A binder for this site has a mixed surface to satisfy. The end of a helix, a short loop and neighbouring strands bring greasy side chains, charged groups and exposed backbone close together. Covering the greasy parts is favourable, but any polar group that loses its water needs a new partner. The target is a winged helix-turn-helix domain-containing protein from Pasteurellaceae, and the binder is a nanobody.

Target sequence: MNTIKDTSTATQRQEIIKALRLGSKSTIQFREEMGICSPAPRVKELRERGFDISTSYRQETDTAGVKHRIGVYTLIAEPETKGIGGK

Starting nanobody: QVQLVESGGGLVQVGGSLRLSCVVSGSVGSNYSMGWYRQAPGKRREMVADINYNGITNYAGSVKGRFTISRDNAKKTSYLQMNNVKPEDTGVYYCRLGGERLYWGQGTQVTVSS

Predicted complex (target, then binder):
């Protein structure tokens, strides 16, 4: 059972890296542009793997007048191959 | 060796204008995004604007309508036109290039004086 989930999460982590190289992305953009409804667990896993990903927040008020805090992710640095490519 | 060199920073009066440039040297491939990020003291680096290879732009809400990003692919250069600047625009502005790898410039200071 775990094999299918592990493959899916690895794919999502790669897609997140590719996207964040090209620019900052909000949680909304991940959901709407990439079909990744919950990027936070994948970002946590990437941080554990040495990626320096900054999260900032902005407030948005929806059409119903309800305030939401929207996460925005920025890739600051990748692990060079320092830990890996550094032998 | 890829290097990103920013220029155009400095002191600007509130309501004034400033144009930043970033020139890429070295080989970076073909499908890359360029962007401008800024960092105020004690704050985290935040996106200001980016532009993909096809010219599609994205802006932080706080600068939309005031700042314009553009690029010249032949010169491997991006530009940030900053109009109607405000004190909250003060910070170090970093050029960013993203594709198969991520590169940052060393930053250029922009200071908005009242």
């Amino acid at each position: 059972m775990n094999t299918i989930k592990d493959t899916s999460t690895a794919t999502q982590r790669q897609e997140i890296i590719k996207a964040l190289r090209l620019g900052s992305k909000s949680t909304i953009q991940f959901r709407e542009e990439m079909g990744i409804c919950s990027p936070a667990p994948r970002v946590k896993e990437l941080r554990e793997r040495g990626f320096d990903i900054s999260t900032s927040y902005r407030q948005e008020t929806d059409t119903a007048g309800v305030k939401h805090r929207i996460g925005v992710y920025t890739l600051i640095a990748e692990p060079e191959t320092k830990g890996i490519g550094g032998k | 060796q890829v290097q990103l060199v920013e220029s155009g920073g400095g002191l600007v009066q509130v309501g004034g204008s400033l144009r930043l440039s970033c020139v890429v040297s070295g080989s970076v491939g073909s499908n890359y995004s360029m962007g401008w990020y800024r960092q105020a003291p004690g704050k985290r680096r935040e996106m200001v604007a980016d532009i993909n290879y096809n010219g599609i732009t994205n802006y932080a809400g706080s600068v939309k309508g005031r700042f314009t990003i553009s690029r010249d692919n032949a010169k491997k250069t991006s530009y940030l036109q900053m109009n109607n600047v405000k004190p909250e625009d003060t910070g170090v502005y970093y050029c960013r290039l993203g594709g198969e790898r991520l590169y940052w410039g060393q930053g250029t200071q922009v200071t908005v004086s009242s």

Residues are numbered sequentially along each chain, without an antibody numbering scheme. Every structure here is predicted, and every verdict on binding is computed from those structures rather than measured.

At the start, binder S33 in CDR1 rests on target L22 and hydrogen-bonds to its backbone. In CDR3, R96 hydrogen-bonds to the backbone of target L20, R21 and L75, while L102 lies against L75. The binder's framework also takes part: Y37 and M47 meet target S24, Y37 touches T74, and R45 and W104 cover I76. Each mutant is built from, and compared with, the best design so far, called the working design.

Problem: What does G to Q at position 99, in CDR3, do to the starting nanobody?

Solution: It is predicted to diminish binding. Glutamine, like glycine, only grazes target R21 and L22, but contacts change elsewhere. Binder S33 moves its hydrogen bond from the backbone of L22 to that of R21. Binder Y37 loses its bond to the target's S24 side chain, while Y37 and M47 gain packing on I76 and T74, respectively. The long side chain may nudge the binder into a poorer fit.

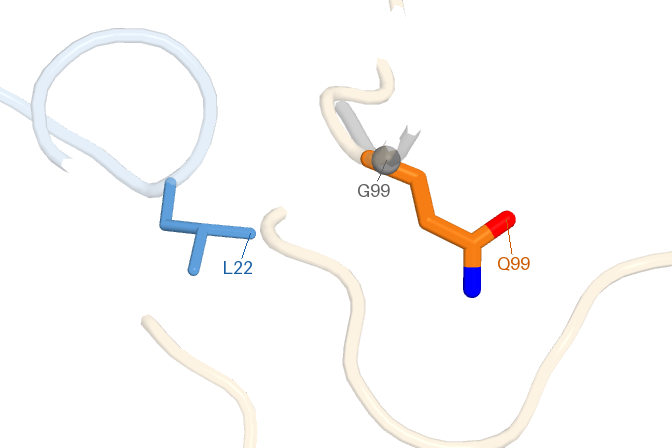
G to Q at position 99 beside target L22, with the old side chain in gray, the new one in orange and the target in blue. In every panel, a dashed line is a polar contact in that particular model; a bond that most other predictions lack is treated as absent in the text.

Problem: How does the binder respond to D to S at position 50, in CDR2, together with G to H at position 99?

Solution: Predicted binding is far weaker, and the mutant cannot be placed reliably on the target. Both original residues make only glancing contact, D50 with target L22, G23 and S24, and G99 with R21 and L22. Either the lost carboxylate or the added ring could be responsible.

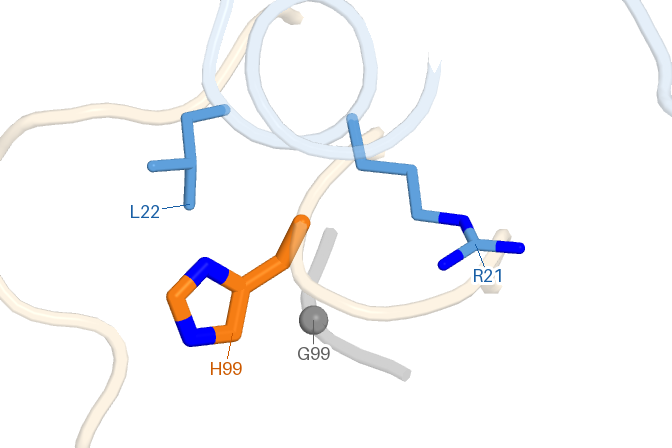
G to H at position 99, with target R21 and L22.

Problem: What follows from E to N at position 100, in CDR3?

Solution: Predicted binding is essentially unchanged, and the working design keeps E100. Both side chains merely brush target R21. A glutamate near an arginine might suggest a salt bridge, but none is modelled, which probably explains why the charge is dispensable.

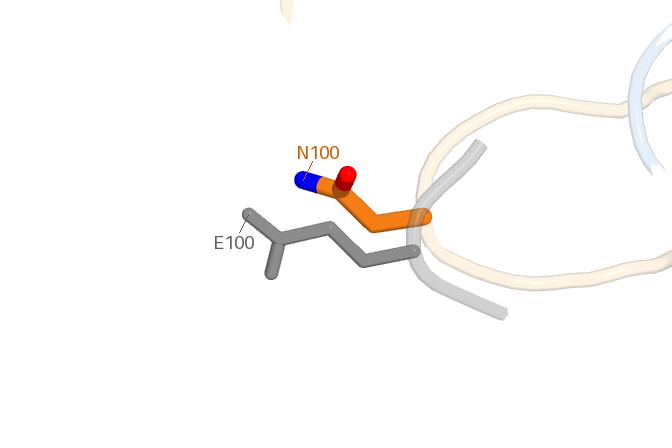
E to N at position 100, with no target residue near enough to be drawn.

Problem: What happens with S to A at position 33 and N to F at position 58, in CDR1 and CDR2?

Solution: The pair is predicted to boost binding, and this mutant becomes the working design. A33 gives up serine's hydrogen bond but still rests on target L22. Whereas N58 hardly reaches target Q29, F58 lies against target S24 and R58, and an aromatic face is a good general match for an arginine side chain. Nearby, binder D50 now packs against G23 and hydrogen-bonds to the S24 backbone, and the backbone of binder Y59 bonds to target R58. CDR2 seems to settle more closely onto the target, though the credit cannot be divided between the mutations.

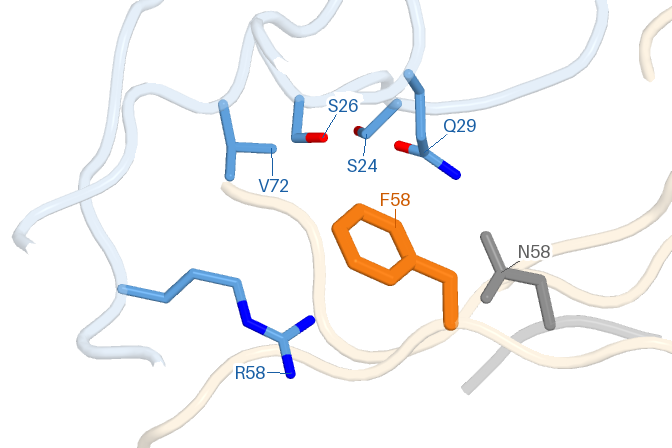
N to F at position 58, among target S24, S26, Q29, R58 and V72.

Problem: With A33 and F58 in place, what is the effect of F to I at position 58 plus R to I at position 96?

Solution: This mutant is predicted to bind much worse, and no dependable arrangement of the complex emerges. Isoleucine offers neither the flat ring that covers target S24 and R58 nor the hydrogen-bond donors that reach L20, R21 and L75. Two separate footholds change at once, so their costs are entangled.

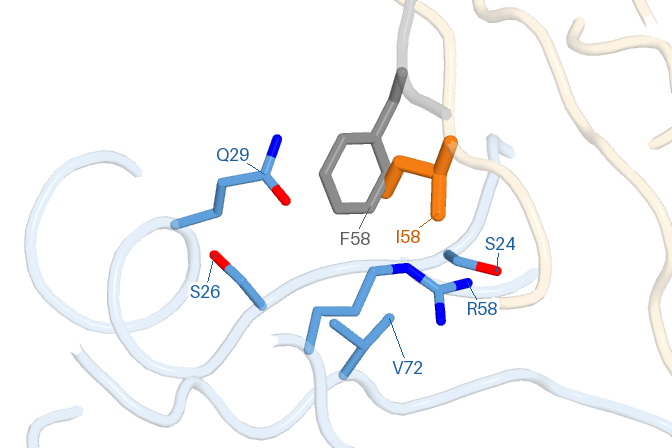
F to I at position 58, with target S24, R58 and their neighbours.

Problem: How does E to N at position 100 fare in the current working design?

Solution: Again, predicted binding stays about level, and the mutation is not kept. Either residue only skims target R21, so this position appears to lie at the fringe of the interface.

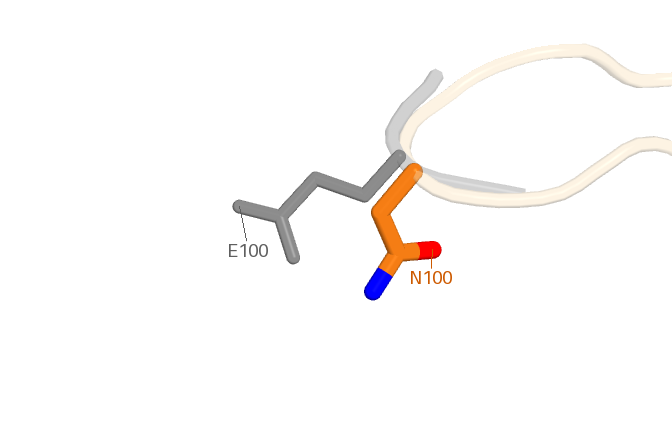
E to N at position 100, where no target residue is close enough to show.

Problem: What comes of A to F at position 33?

Solution: It is predicted to impair binding severely. Phenylalanine still touches target L22, but binder D50 loses its packing on G23, F58 leaves S24, and Y59 loses its backbone bond to target R58. A greasy ring suits leucine in principle, yet here its bulk probably props CDR2 away from the target.

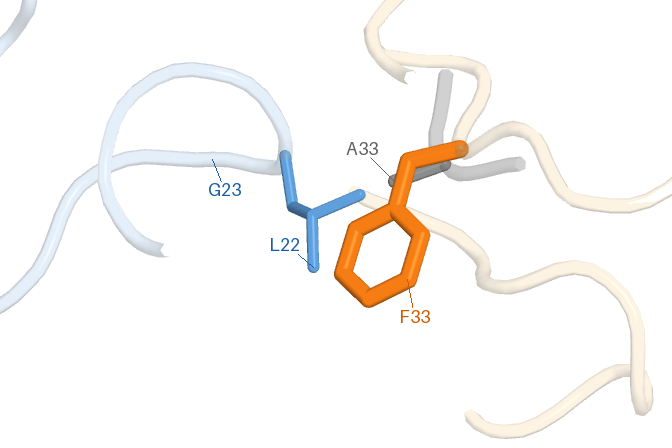
A to F at position 33, next to target L22 and G23.

Problem: And what of A to M at position 33?

Solution: Predicted binding is weaker, though the drop is smaller than with phenylalanine. M33 keeps the contact with target L22, while binder D50 loses both its packing on G23 and its bond to the S24 backbone, and F58 comes off S24. A flexible chain may adapt better than a ring while still taking too much room.

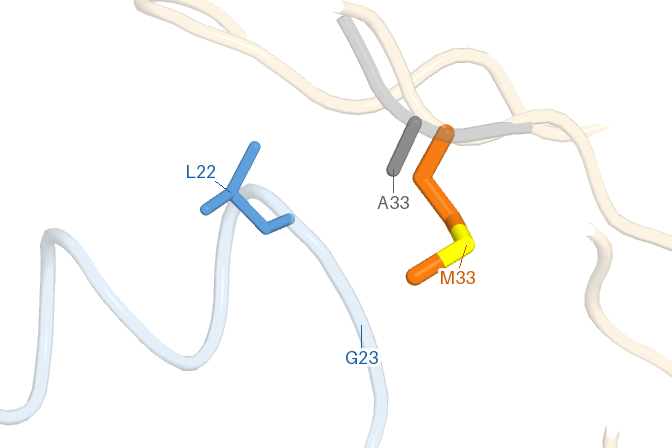
A to M at position 33, next to target L22 and G23.

Problem: What results from R to A at position 96 combined with G to N at position 98, both in CDR3?

Solution: Together they are predicted to diminish binding sharply, leaving the binder's placement uncertain. Alanine cannot supply the hydrogen bonds of R96 to the target backbone, which is a plausible cause. However, G98 sits at the edge of target R21 and L22, and adding a side chain there may also matter.

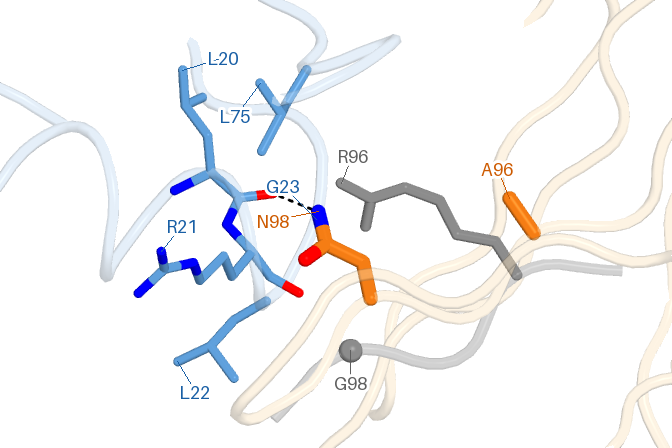
G to N at position 98 and R to A at position 96, with target L20 to G23 and L75.

Problem: How do R to K at position 96 and L to T at position 102 affect the working design?

Solution: The mutant is predicted to bind far worse, with no trustworthy model of the complex. Lysine keeps the positive charge but lacks arginine's broad, planar set of donors for spanning backbone carbonyls. Threonine offers target L75 less greasy surface than leucine does. Either shortfall could contribute.

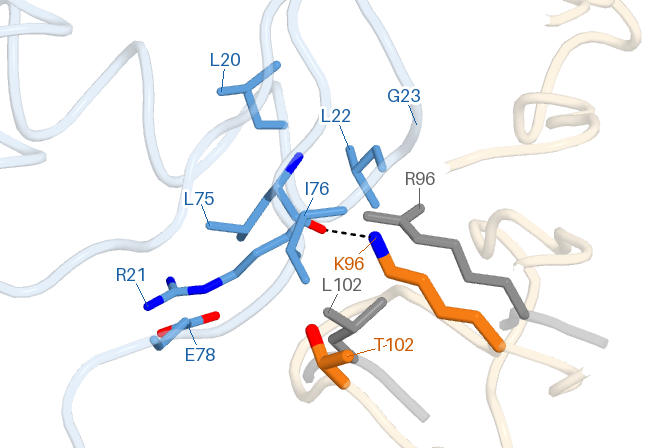
R to K at position 96 and L to T at position 102, with target residues including L20, R21, L75 and I76.

Problem: What does D to F at position 50 do?

Solution: Predicted binding is much weaker, and the binder finds no well-defined position. In the working design, D50 fits against target G23 and hydrogen-bonds to the S24 backbone. Phenylalanine cannot make that bond and is probably too large for so close an approach to the loop.

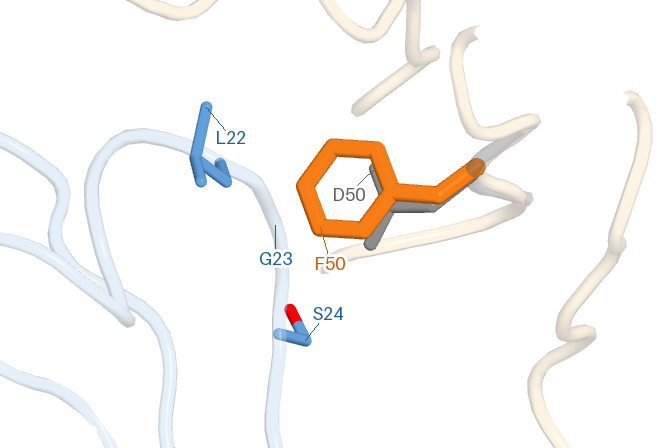
D to F at position 50, laid onto the working design's pose beside target L22, G23 and S24.

Problem: What is the outcome of A to T at position 33 with F to N at position 58?

Solution: These mutations are predicted to impair binding. T33 still meets target L22, but N58 makes no lasting contact where the ring covers target S24 and R58. Binder D50 also loses its packing on G23, and Y59 its bond to target R58. This fits a useful role for F58, although branched threonine could be crowding position 33 as well.

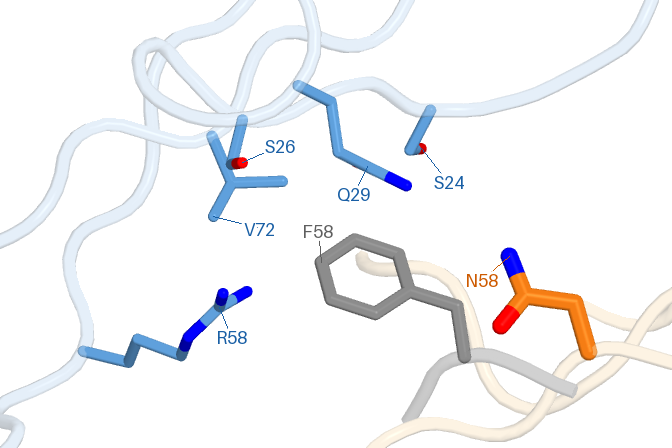
F to N at position 58, among target S24, S26, Q29, R58 and V72.

Problem: How does the design fare with D to S at position 50 and F to V at position 58?

Solution: It is predicted to bind much worse, and its docking becomes unreliable. Serine may be too short to reach the target's S24 backbone as aspartate does, and valine has far less surface to lay on S24 and R58. The CDR2 contact probably suffers, but neither mutation can be singled out.

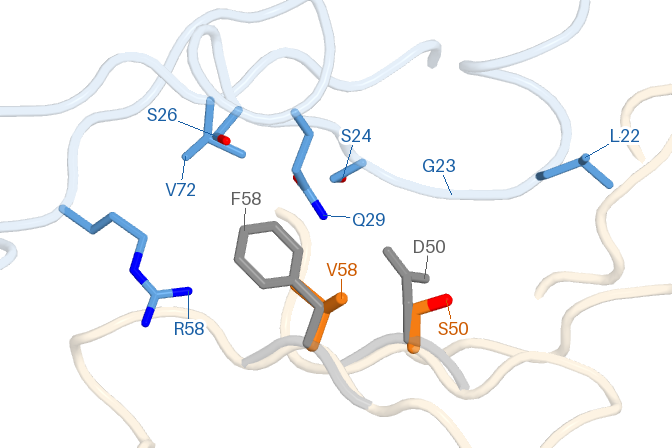
F to V at position 58 and D to S at position 50, laid onto the working design's pose near target G23, S24 and R58.

Problem: What happens when R to I at position 96 is the only mutation?

Solution: Predicted binding is weaker. The bonds to the backbone of target L20, R21 and L75 disappear, and I96 holds no steady contact. The binder shifts: its Y37 leaves S24 and T74 to bond with the L75 backbone and touch I76, while its M47 reaches T74. R96 thus appears to fix the binder's alignment. The earlier pairing with isoleucine at position 58 does worse still, suggesting that losing F58 carries its own cost.

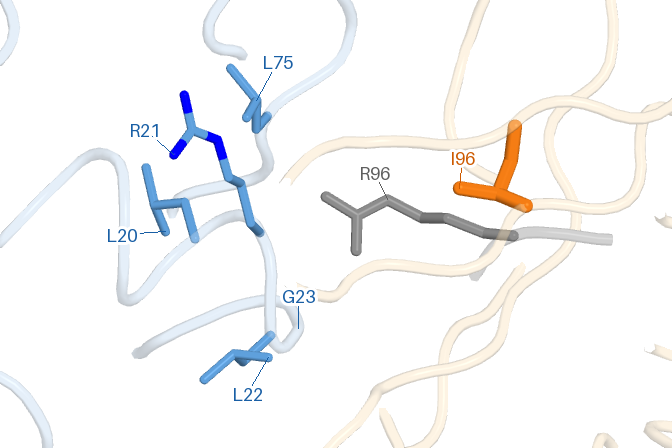
R to I at position 96, with target L20 to G23 and L75.

Problem: What do G to Q at position 99 and L to S at position 102 do together?

Solution: They are predicted to diminish binding greatly. Q99 remains marginal to target R21 and L22, while S102 trades leucine's packing on L75 for a hydrogen bond to target E78. The binder slides, with its Y37 again abandoning S24 and T74 for L75 and I76. An exposed hydrogen bond is probably poor compensation for greasy contact, but Q99 is also unfavourable in the starting design and may share the blame.

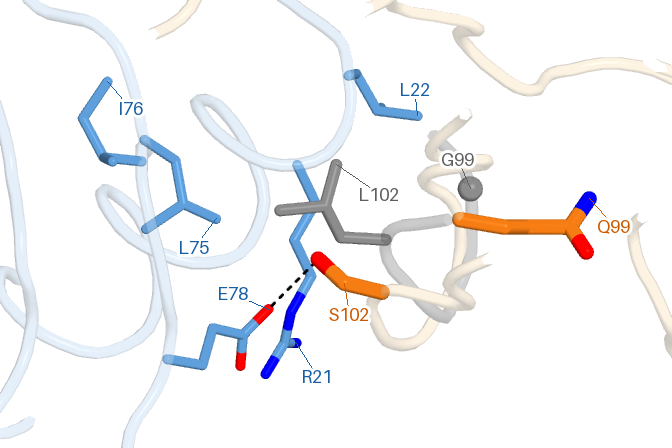
L to S at position 102 and G to Q at position 99, with target R21, L22, L75, I76 and E78.

Problem: What is the effect of F to D at position 58 alongside G to D at position 98?

Solution: Predicted binding is far weaker, and no convincing complex forms in the model. Each aspartate is introduced near a target arginine, R58 and R21 respectively, but opposite charges do not guarantee a fit. Losing the ring's packing, or restricting CDR3 at G98, may outweigh any attraction.

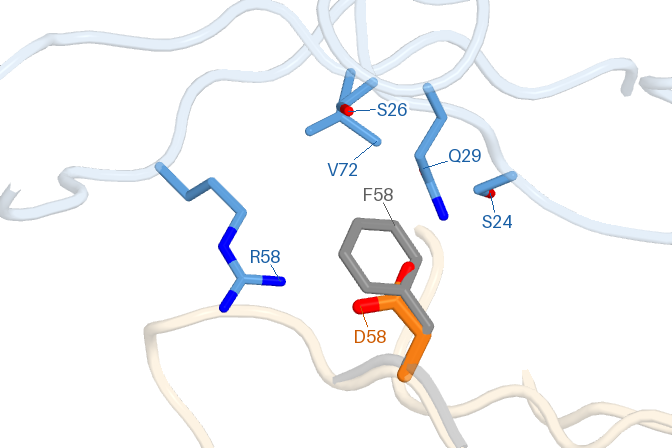
F to D at position 58, laid onto the working design's pose near target S24, Q29 and R58.

Problem: What follows from R to K at position 96 with G to L at position 98?

Solution: The combination is predicted to impair binding heavily, and the binder's position is unresolved. Lysine may again fail to reproduce arginine's bonds to the target backbone, while leucine adds bulk near target R21 and L22. Neither mutation is tested alone, so the cause stays open.

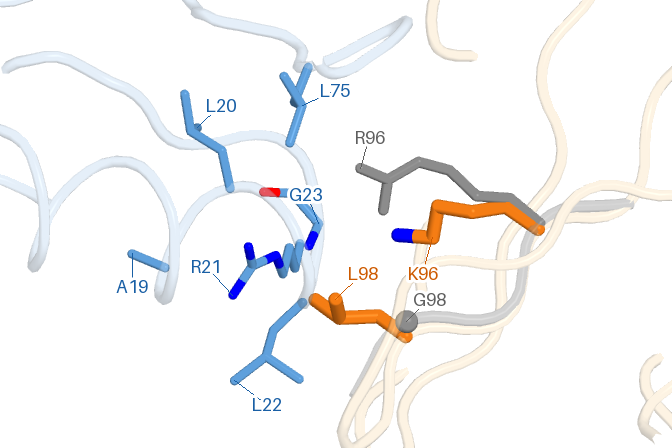
R to K at position 96 and G to L at position 98, laid onto the working design's pose with target A19 to G23 and L75.

Problem: What does G to N at position 99 do?

Solution: It is predicted to improve binding, and this mutant becomes the working design. N99 only grazes target R21 and L22, just as glycine does, so the contacts do not explain the gain. Asparagine tolerates many of the backbone shapes that glycine adopts and might steady the loop in a way the longer glutamine does not.

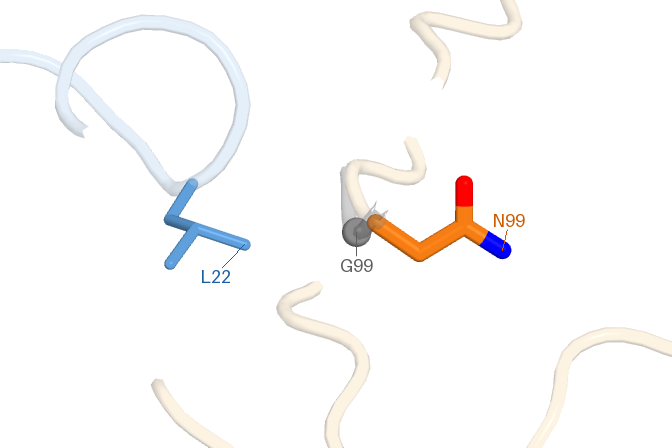
G to N at position 99, beside target L22.

The best design overall carries S to A at position 33, N to F at position 58 and G to N at position 99. It is predicted to bind far better than the starting nanobody, although its modelled interface is only moderately confident.

Final sequence: QVQLVESGGGLVQVGGSLRLSCVVSGSVGSNYAMGWYRQAPGKRREMVADINYNGITFYAGSVKGRFTISRDNAKKTSYLQMNNVKPEDTGVYYCRLGNERLYWGQGTQVTVSS

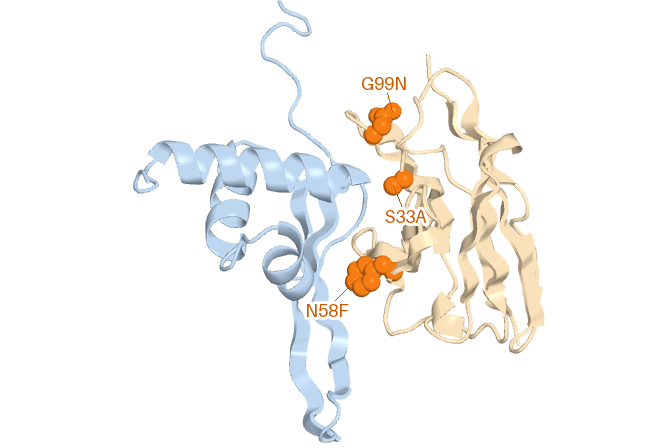
The whole final complex, with the target in pale blue, the binder in pale orange and the side chains that differ from the start as orange spheres.

For this target, the predictions favor a binder that fits closely against exposed backbone and packs on the side chains around it. Arginine at binder position 96 ties together the backbone of target L20, R21 and L75, and aspartate at 50 meets the G23–S24 loop. A small residue at 33 covers target L22 without displacing CDR2. Phenylalanine at 58 suits target S24 and R58, and leucine at 102 suits L75, though both conclusions rest on paired mutations. Asparagine is favored at 99, while 100 accepts glutamate or asparagine equally.

The framework positions are never varied, but they carry much of the modelled interface: Y37 and M47 on target S24, Y37 on T74, R45 and W104 on I76, and R44 in a salt bridge with D52. The predictions argue against bulk at binder positions 33 and 50, glutamine at 99, and giving up R96 or the F58 ring. Keeping G98 is the cautious choice, since its replacements appear only alongside other mutations, always with much weaker predicted binding.